The starting design is an 85-residue helical minibinder that lies against its target, the DNA-binding protein WhiA from a Clostridiales bacterium, mainly through its third helix.

Target sequence: MAAMGIMEARLEKELNNKVNRRCNCDDANTSKVVEAAQEQLGVIRRLRELGMLDSLPDKLRQAALAREENPSASLSELAAMMEPPITKPAMNNRMKKLTELAKEAIQ

Starting binder sequence: PIRELRELIEELMHEDDMRYVFRRLKQIIEDYGEEVPEEIRRKLRIVIAYVQEFLEDEDEEGEEEKIEKIREKMREFIEKLKELQ

Computed backbone of the complex, before any changes:
Amino acid sequence: MAAMGIMEARLEKELNNKVNRRCNCDDANTSKVVEAAQEQLGVIRRLRELGMLDSLPDKLRQAALAREENPSASLSELAAMMEPPITKPAMNNRMKKLTELAKEAIQ
Amino acid sequence: PIRELRELIEELMHEDDMRYVFRRLKQIIEDYGEEVPEEIRRKLRIVIAYVQEFLEDEDEEGEEEKIEKIREKMREFIEKLKELQ
């Protein structure tokens, strides 16, 4: 969805302007979500560069494509996009498997 | 090692017990993963991911077709190994 105006300015730019903006405490959960999404996008990009993405089994490939198409979505939102929809822990498990595949392929 | 790897995968093509196939594939990549080109190691990991997805699938419908999909991926892997021999 495009309700991302606040975070869209670059997921990692919540520091807008510097932050120094006020204290950093109001961003802690948002920053962790942004960092997780960025890590997942990096994993997916690596799998694509290795030619592995199109060869993945369907459920993993769908999860990877959903993250790639929705870089700002939460895991809950991605889980709801699956067909059939899955739970957030199940989506997290799919993302962990993608990460392990990318790590093993680099090693 | 390519010929040995190919023969091991060919033996698994006849197995119907996908838990056994998964355990054997994990053992095979541990034993041979460092001895084969990185591309081959990656392709073997993809086969393992297909077997894992089958084992985690709670939907029992279409089991025969899902196993045939796994065998198709193993066959593709075997053909790749033959190209390298």

Every structure and outcome described here is a prediction, and none rests on a binding measurement.

Along that helix, binder R42 and I46 rest against target M52 and its neighbors, while A49, Y50 and E53 gather around target P57. Salt bridges join binder R45 to target E104, binder E56 to target K97, and binder D57 to target K59. Each variant is made from, and compared with, the best design so far, called the current lead. Swaps always refer to the binder.

## Variant 1: E53W

Binder E53, on helix 3, lies against target P57 and K59 and hydrogen-bonds to the backbone of D58 and K59. The swap to tryptophan is computed to be strongly unfavorable. No reliable binding mode remains, probably because a bulky ring cannot replace a carboxylate that accepts hydrogen bonds from the backbone.

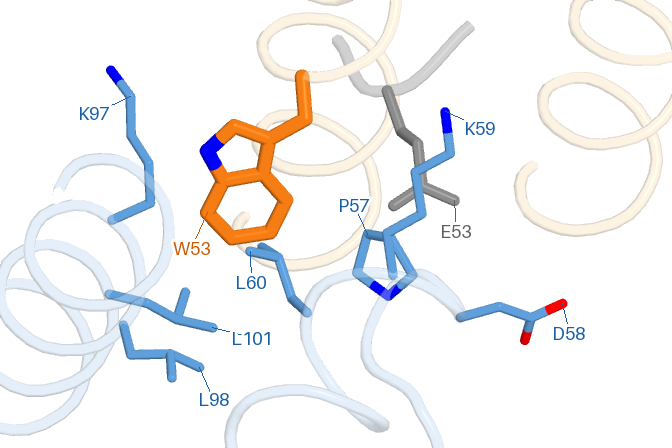
E53W beside target P57 to L60, K97, L98 and L101, with the old side chain gray, the new one orange and target residues blue. Throughout, dashed lines are the polar contacts of just the one model drawn; the discussion ignores those that don't recur across predictions.

## Variant 2: Q52M

Binder Q52, also on helix 3, leans on target K97. Methionine here is computed to be unfavorable, and the binder's placement becomes uncertain. A position next to a lysine may need a polar end group, which methionine lacks.

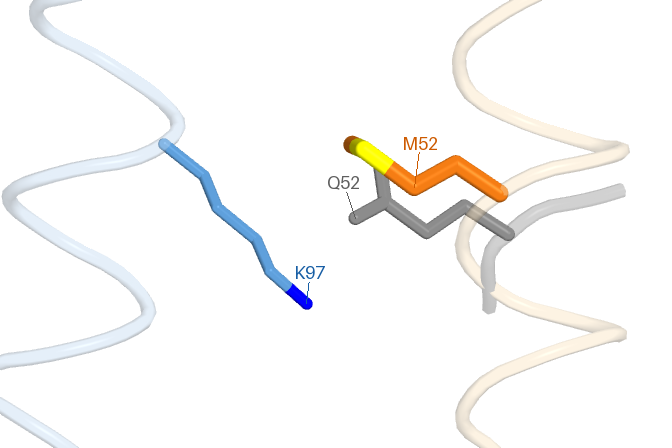
Q52M next to target K97.

## Variant 3: R45V

On helix 3, binder R45 touches target E104 and forms a salt bridge with it. Changing it to valine is computed to be strongly favorable, and this variant becomes the current lead.

V45 nestles among target M52, L101, E104 and A105. Nearby, binder I46 now reaches target L56, A49 reaches L101, and R41 reaches Q107. A compact nonpolar side chain seems to let the helix settle onto a hydrophobic patch, which would outweigh the lost salt bridge.

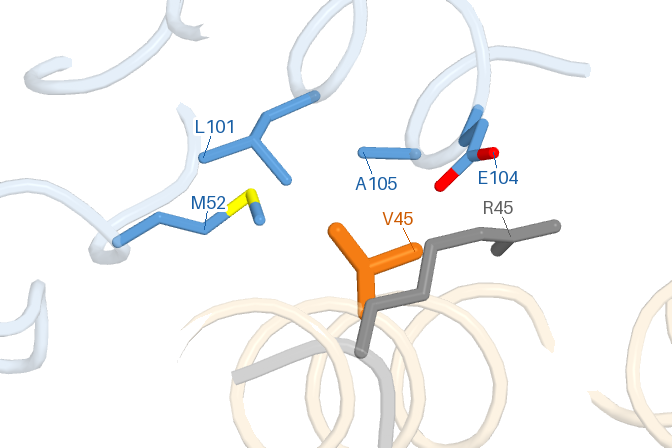
R45V among target M52, L101, E104 and A105.

## Variant 4: R41L, R42H, Y50L, E53L

All these swaps fall on helix 3. Binder R41, R42, Y50 and E53 each hydrogen-bond to target backbone, respectively at E104 to I106, L50, S55 and L56, and K59. The combination is computed to be highly unfavorable and yields no dependable complex. Stripping polar anchors along the helix is a plausible cause, though no single swap can be blamed.

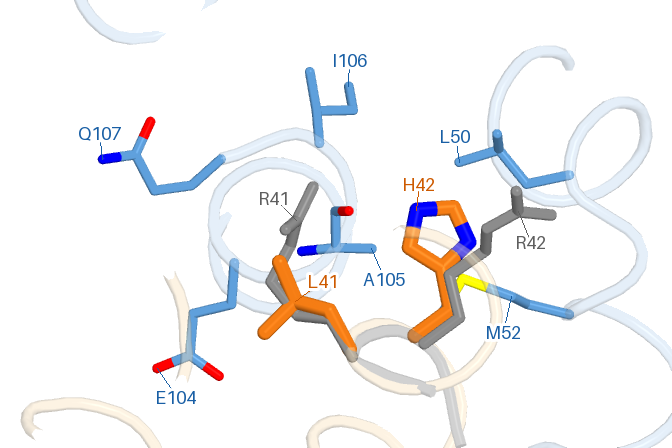
R42H and R41L, overlaid on the earlier pose, near target L50, M52 and E104 to Q107.

## Variant 5: I29T, Y50H, E56K, D57H

Binder I29, on helix 2, grazes target E104, and Y50 bonds to the backbone of target S55 and L56. Binder E56 and the loop residue D57 pair with target K97 and K59. Together, the swaps are computed to be unfavorable.

H50 keeps the bond to S55 and contact with P57, but T29 and K56 make no lasting contact, and H57 merely rests on K59. Losing the salt bridges and placing a lysine near target K97 may explain the decline.

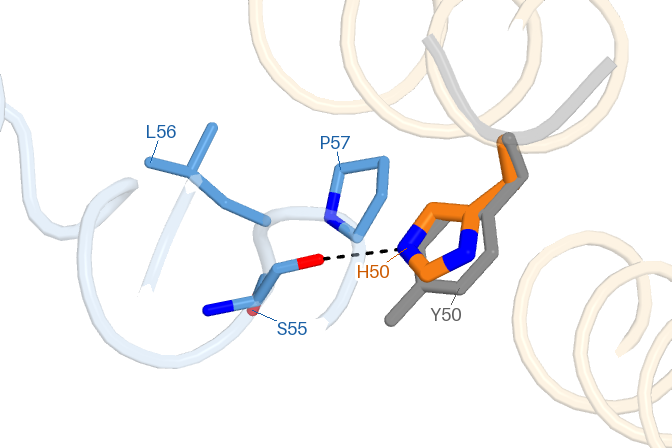
Y50H beside target S55, L56 and P57.

## Variant 6: I29L, Y50H

Binder I29, at the fringe of target E104, now becomes leucine, while Y50, which covers target L56 and P57, again becomes histidine. This pair is computed to be favorable, and both swaps enter the current lead.

L29 still only brushes E104. H50 bonds to the S55 backbone and lies on P57, and binder E53 gains backbone bonds to target D58 and L60. The smaller ring may let E53 seat better, although either swap could be responsible. The result also suggests that variant 5 suffered from its other swaps.

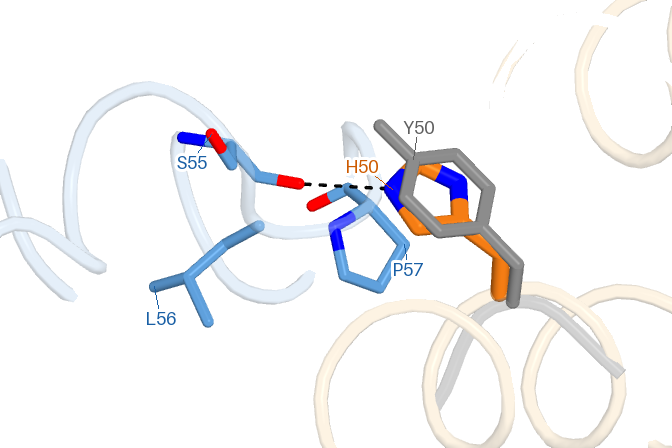
Y50H with target S55, L56 and P57.

## Variant 7: A49T, E53N

Binder A49, on helix 3, fits against target P57 and L101, and E53 holds the target backbone from D58 to L60. The computed effect of these swaps is strongly unfavorable, with no convincing docked arrangement. Threonine may crowd the space that alanine fills, and the shorter, neutral asparagine may fall short of the backbone.

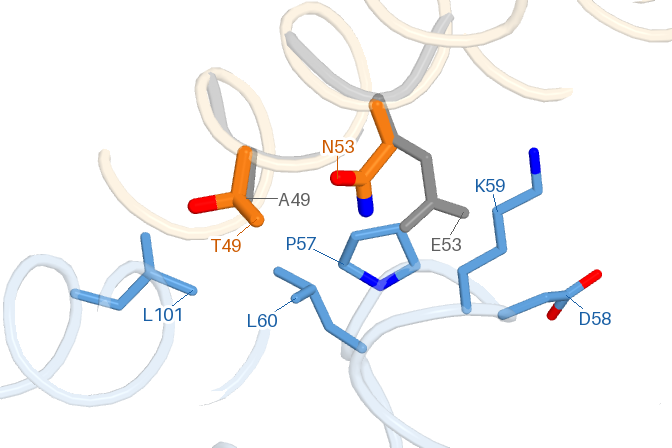
E53N and A49T, overlaid on the earlier pose, near target P57 to L60 and L101.

## Variant 8: K26Y, R41A, R42E, E53K

Binder K26, on helix 2, pairs with target E104, while R41 touches target Q107, R42 covers L50 and M52, and E53 binds the D58 to L60 backbone. This set is computed to be very unfavorable, and the binder finds no clear position. Among several possible causes, K53 would bring positive charge close to target K59 and K97.

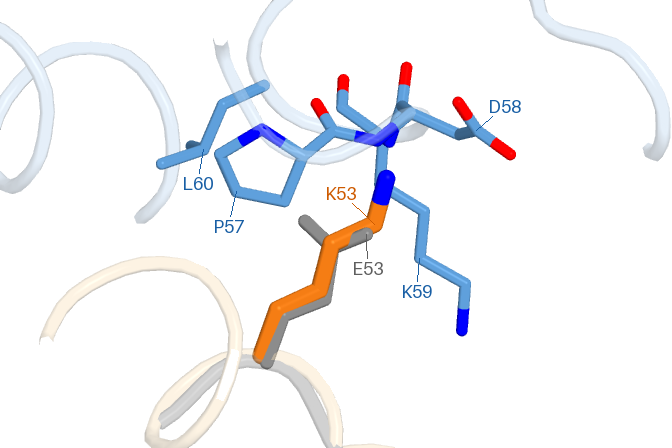
E53K, overlaid on the earlier pose, beside target P57 to L60.

## Variant 9: D17G

Binder D17 sits in a loop and has no lasting contact with the target. Glycine is computed to be essentially neutral, so the current lead stands. G17 makes no contact either. The salt bridge from binder D57 to target K59 and the bond from binder E53 to target L60 disappear, which suggests that neither is essential.

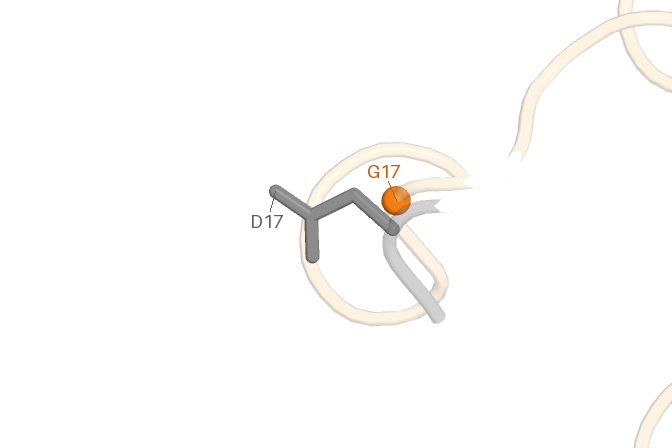
D17G, with no target residue close enough to be drawn.

## Variant 10: E34R, R42I

Binder E34, on helix 2, makes no steady contact, whereas R42 lies on target L50 and M52 and bonds to the L50 backbone. Changing both is computed to be about neutral, and neither swap is kept. R34 skims target Q107, and I42 preserves the packing without the hydrogen bond. Nonpolar contact may therefore be what counts most at position 42.

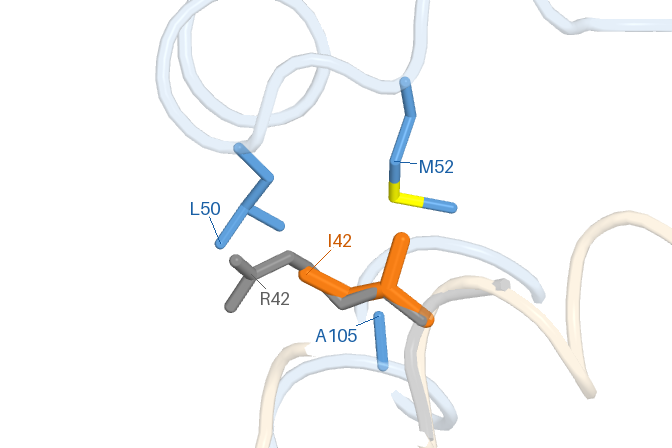
R42I against target L50, M52 and A105.

## Variant 11: H50K, E60F

Binder H50 engages target S55 and P57, while E60, in the loop after helix 3, has no regular partner. The variant is computed to be strongly unfavorable and loses its defined binding mode. A flexible, charged lysine may be a poor substitute for a ring against proline, though F60 could also contribute.

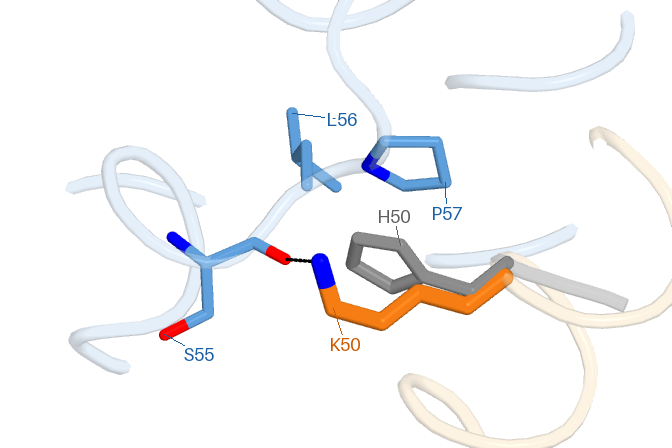
H50K near target S55, L56 and P57.

## Variant 12: H50A, E53H

Binder H50 and E53 both touch target P57 and bond to the backbone on either side of it. Replacing them is computed to be markedly unfavorable. The complex can no longer be modelled with confidence, perhaps because alanine cannot supply the bond to S55 and histidine lacks the carboxylate.

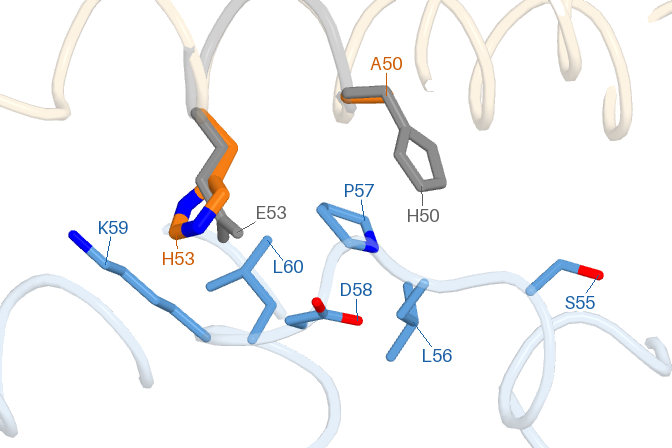
E53H and H50A, overlaid on the earlier pose, along target S55 to L60.

## Variant 13: E61G

The binder's loop residue E61 forms no stable contact with the target. The swap is computed to make little difference and is not carried forward. G61 likewise has no partner, consistent with a position outside the interface.

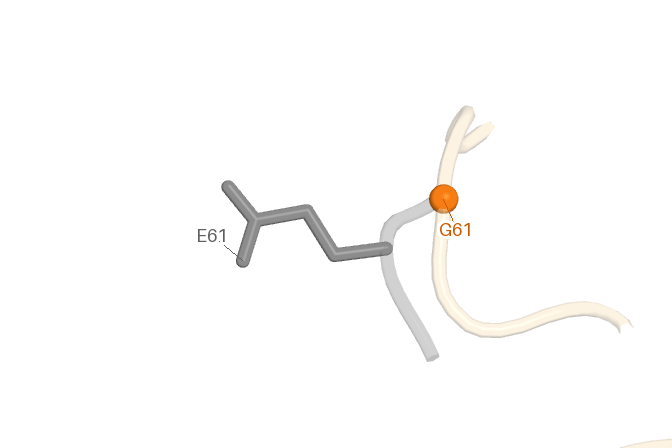
E61G, with the old binder overlaid on the new pose and no target residue within drawing range.

## Variant 14: K82R

Binder K82, on helix 4, does not engage the target. Arginine is computed to be neutral, leaving the current lead in place. R82 keeps the charge and also makes no contact, so little change would be expected.

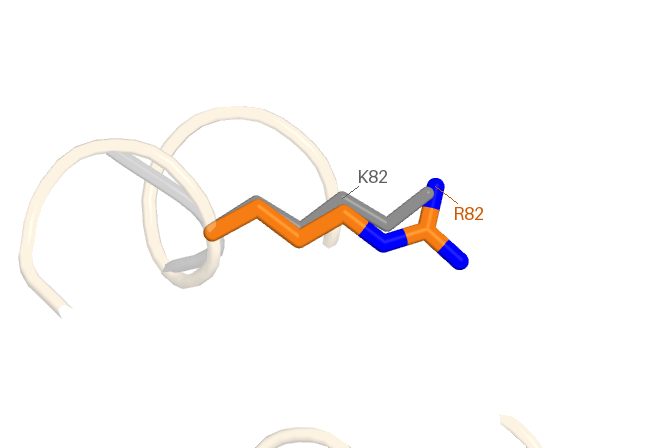
K82R, with the old binder overlaid on the new pose and no target residue near enough to show.

## Variant 15: A49V, E53H

Binder A49 abuts target P57 and L101, and E53 bonds along the D58 to L60 backbone. These swaps are computed to be highly unfavorable, leaving no trustworthy pose. Valine may be too large here, but every variant that replaces E53 has lost its pose, so the effect of V49 itself is unknown.

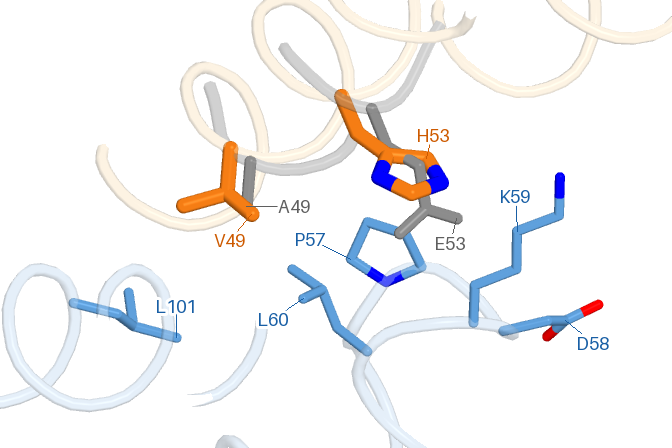
E53H and A49V near target P57 to L60 and L101.

## Variant 16: V45I, H50N, E56H, E60Y

Binder V45 sits among target M52, L101 and E104, H50 meets S55 and P57, and E56 pairs with K97, while E60 has no steady partner. A large unfavorable change is computed for this set.

I45 touches only E104, N50 keeps P57 but loses the S55 bond, and neither H56 nor Y60 holds a contact. Binder E53 also lets go of target D58 and K59. The larger isoleucine may lift the helix off the hydrophobic patch, although the lost polar contacts could matter as much.

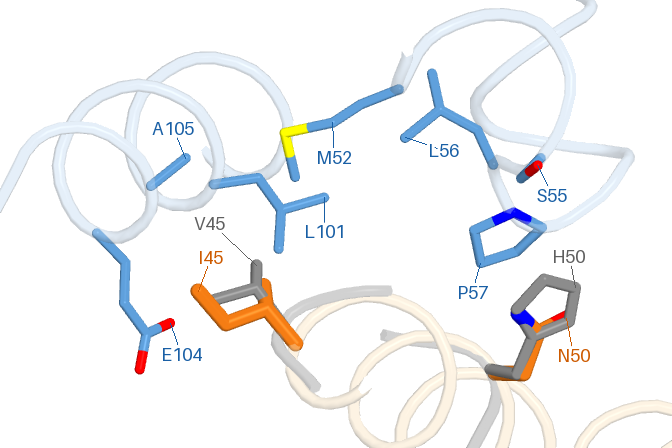
V45I and H50N with target M52, S55 to P57, L101, E104 and A105.

## Variant 17: E34R, Q52R, I67K, K69A

Binder Q52 lightly touches target K97, and K69, on helix 4, forms a salt bridge with target D58. Binder E34 and I67 have no steady contacts. The combination is computed to be favorable, and all its swaps join the current lead.

R52 lies along K97 despite their like charges, R34 grazes Q107, and K67 and A69 hold no contact. Binder E53 trades its backbone bonds to D58 and K59 for packing on L60 and a salt bridge with K97. Together with binder E56, it may offset the repulsion from R52. The contacts do not reveal which swap brings the gain.

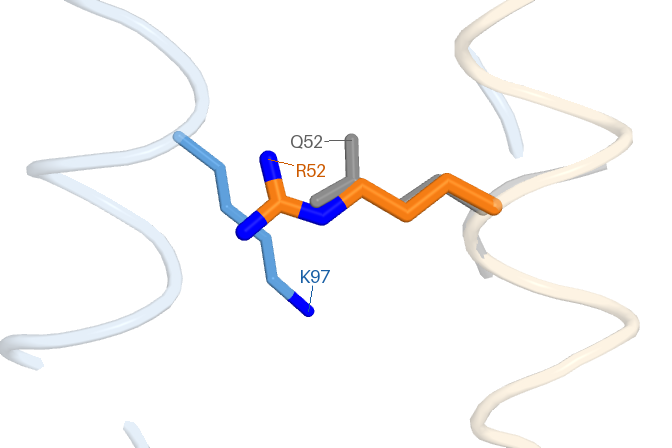
Q52R alongside target K97.

## What the target wants from a binder

Variant 17 is the best design overall, carrying I29L, E34R, R45V, Y50H, Q52R, I67K and K69A. It is computed to be far more favorable than the start, and its interface is predicted with confidence.

Final binder sequence: PIRELRELIEELMHEDDMRYVFRRLKQILEDYGREVPEEIRRKLVIVIAHVREFLEDEDEEGEEEKKEAIREKMREFIEKLKELQ

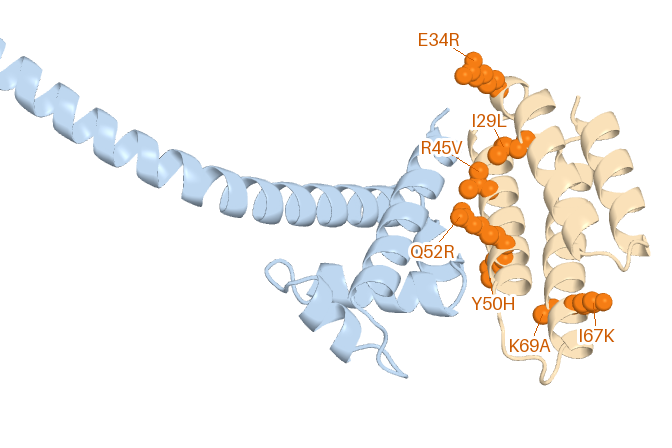
The final complex, with the target pale blue, the binder pale orange and side chains that differ from the start as orange spheres.

The predictions favor a close fit between binder helix 3 and the nonpolar surface formed by target M52, L56, P57 and L101. Valine at binder position 45 is the clearest gain, flanked by I46 and the small A49. Position 42 appears to accept arginine or isoleucine against target L50 and M52. Position 50 does well with a ring that rests on P57 and bonds to the S55 backbone, histidine in the best design.

Around this core, the predictions favor glutamate at binder 53, near the target's P57 to L60 stretch, and at 56, facing K97. Position 52 seems to suit a polar side chain, while binder K26 and R41 secure the edge at target E104 to Q107. The peripheral positions 17, 61 and 82 are indifferent to the swaps tried.

The changes to avoid are replacing E53, putting methionine at 52, and returning to arginine at 45. Enlarging V45 or A49, removing the ring at 50 and losing the acid at 56 also look risky, although these were tested only alongside other swaps.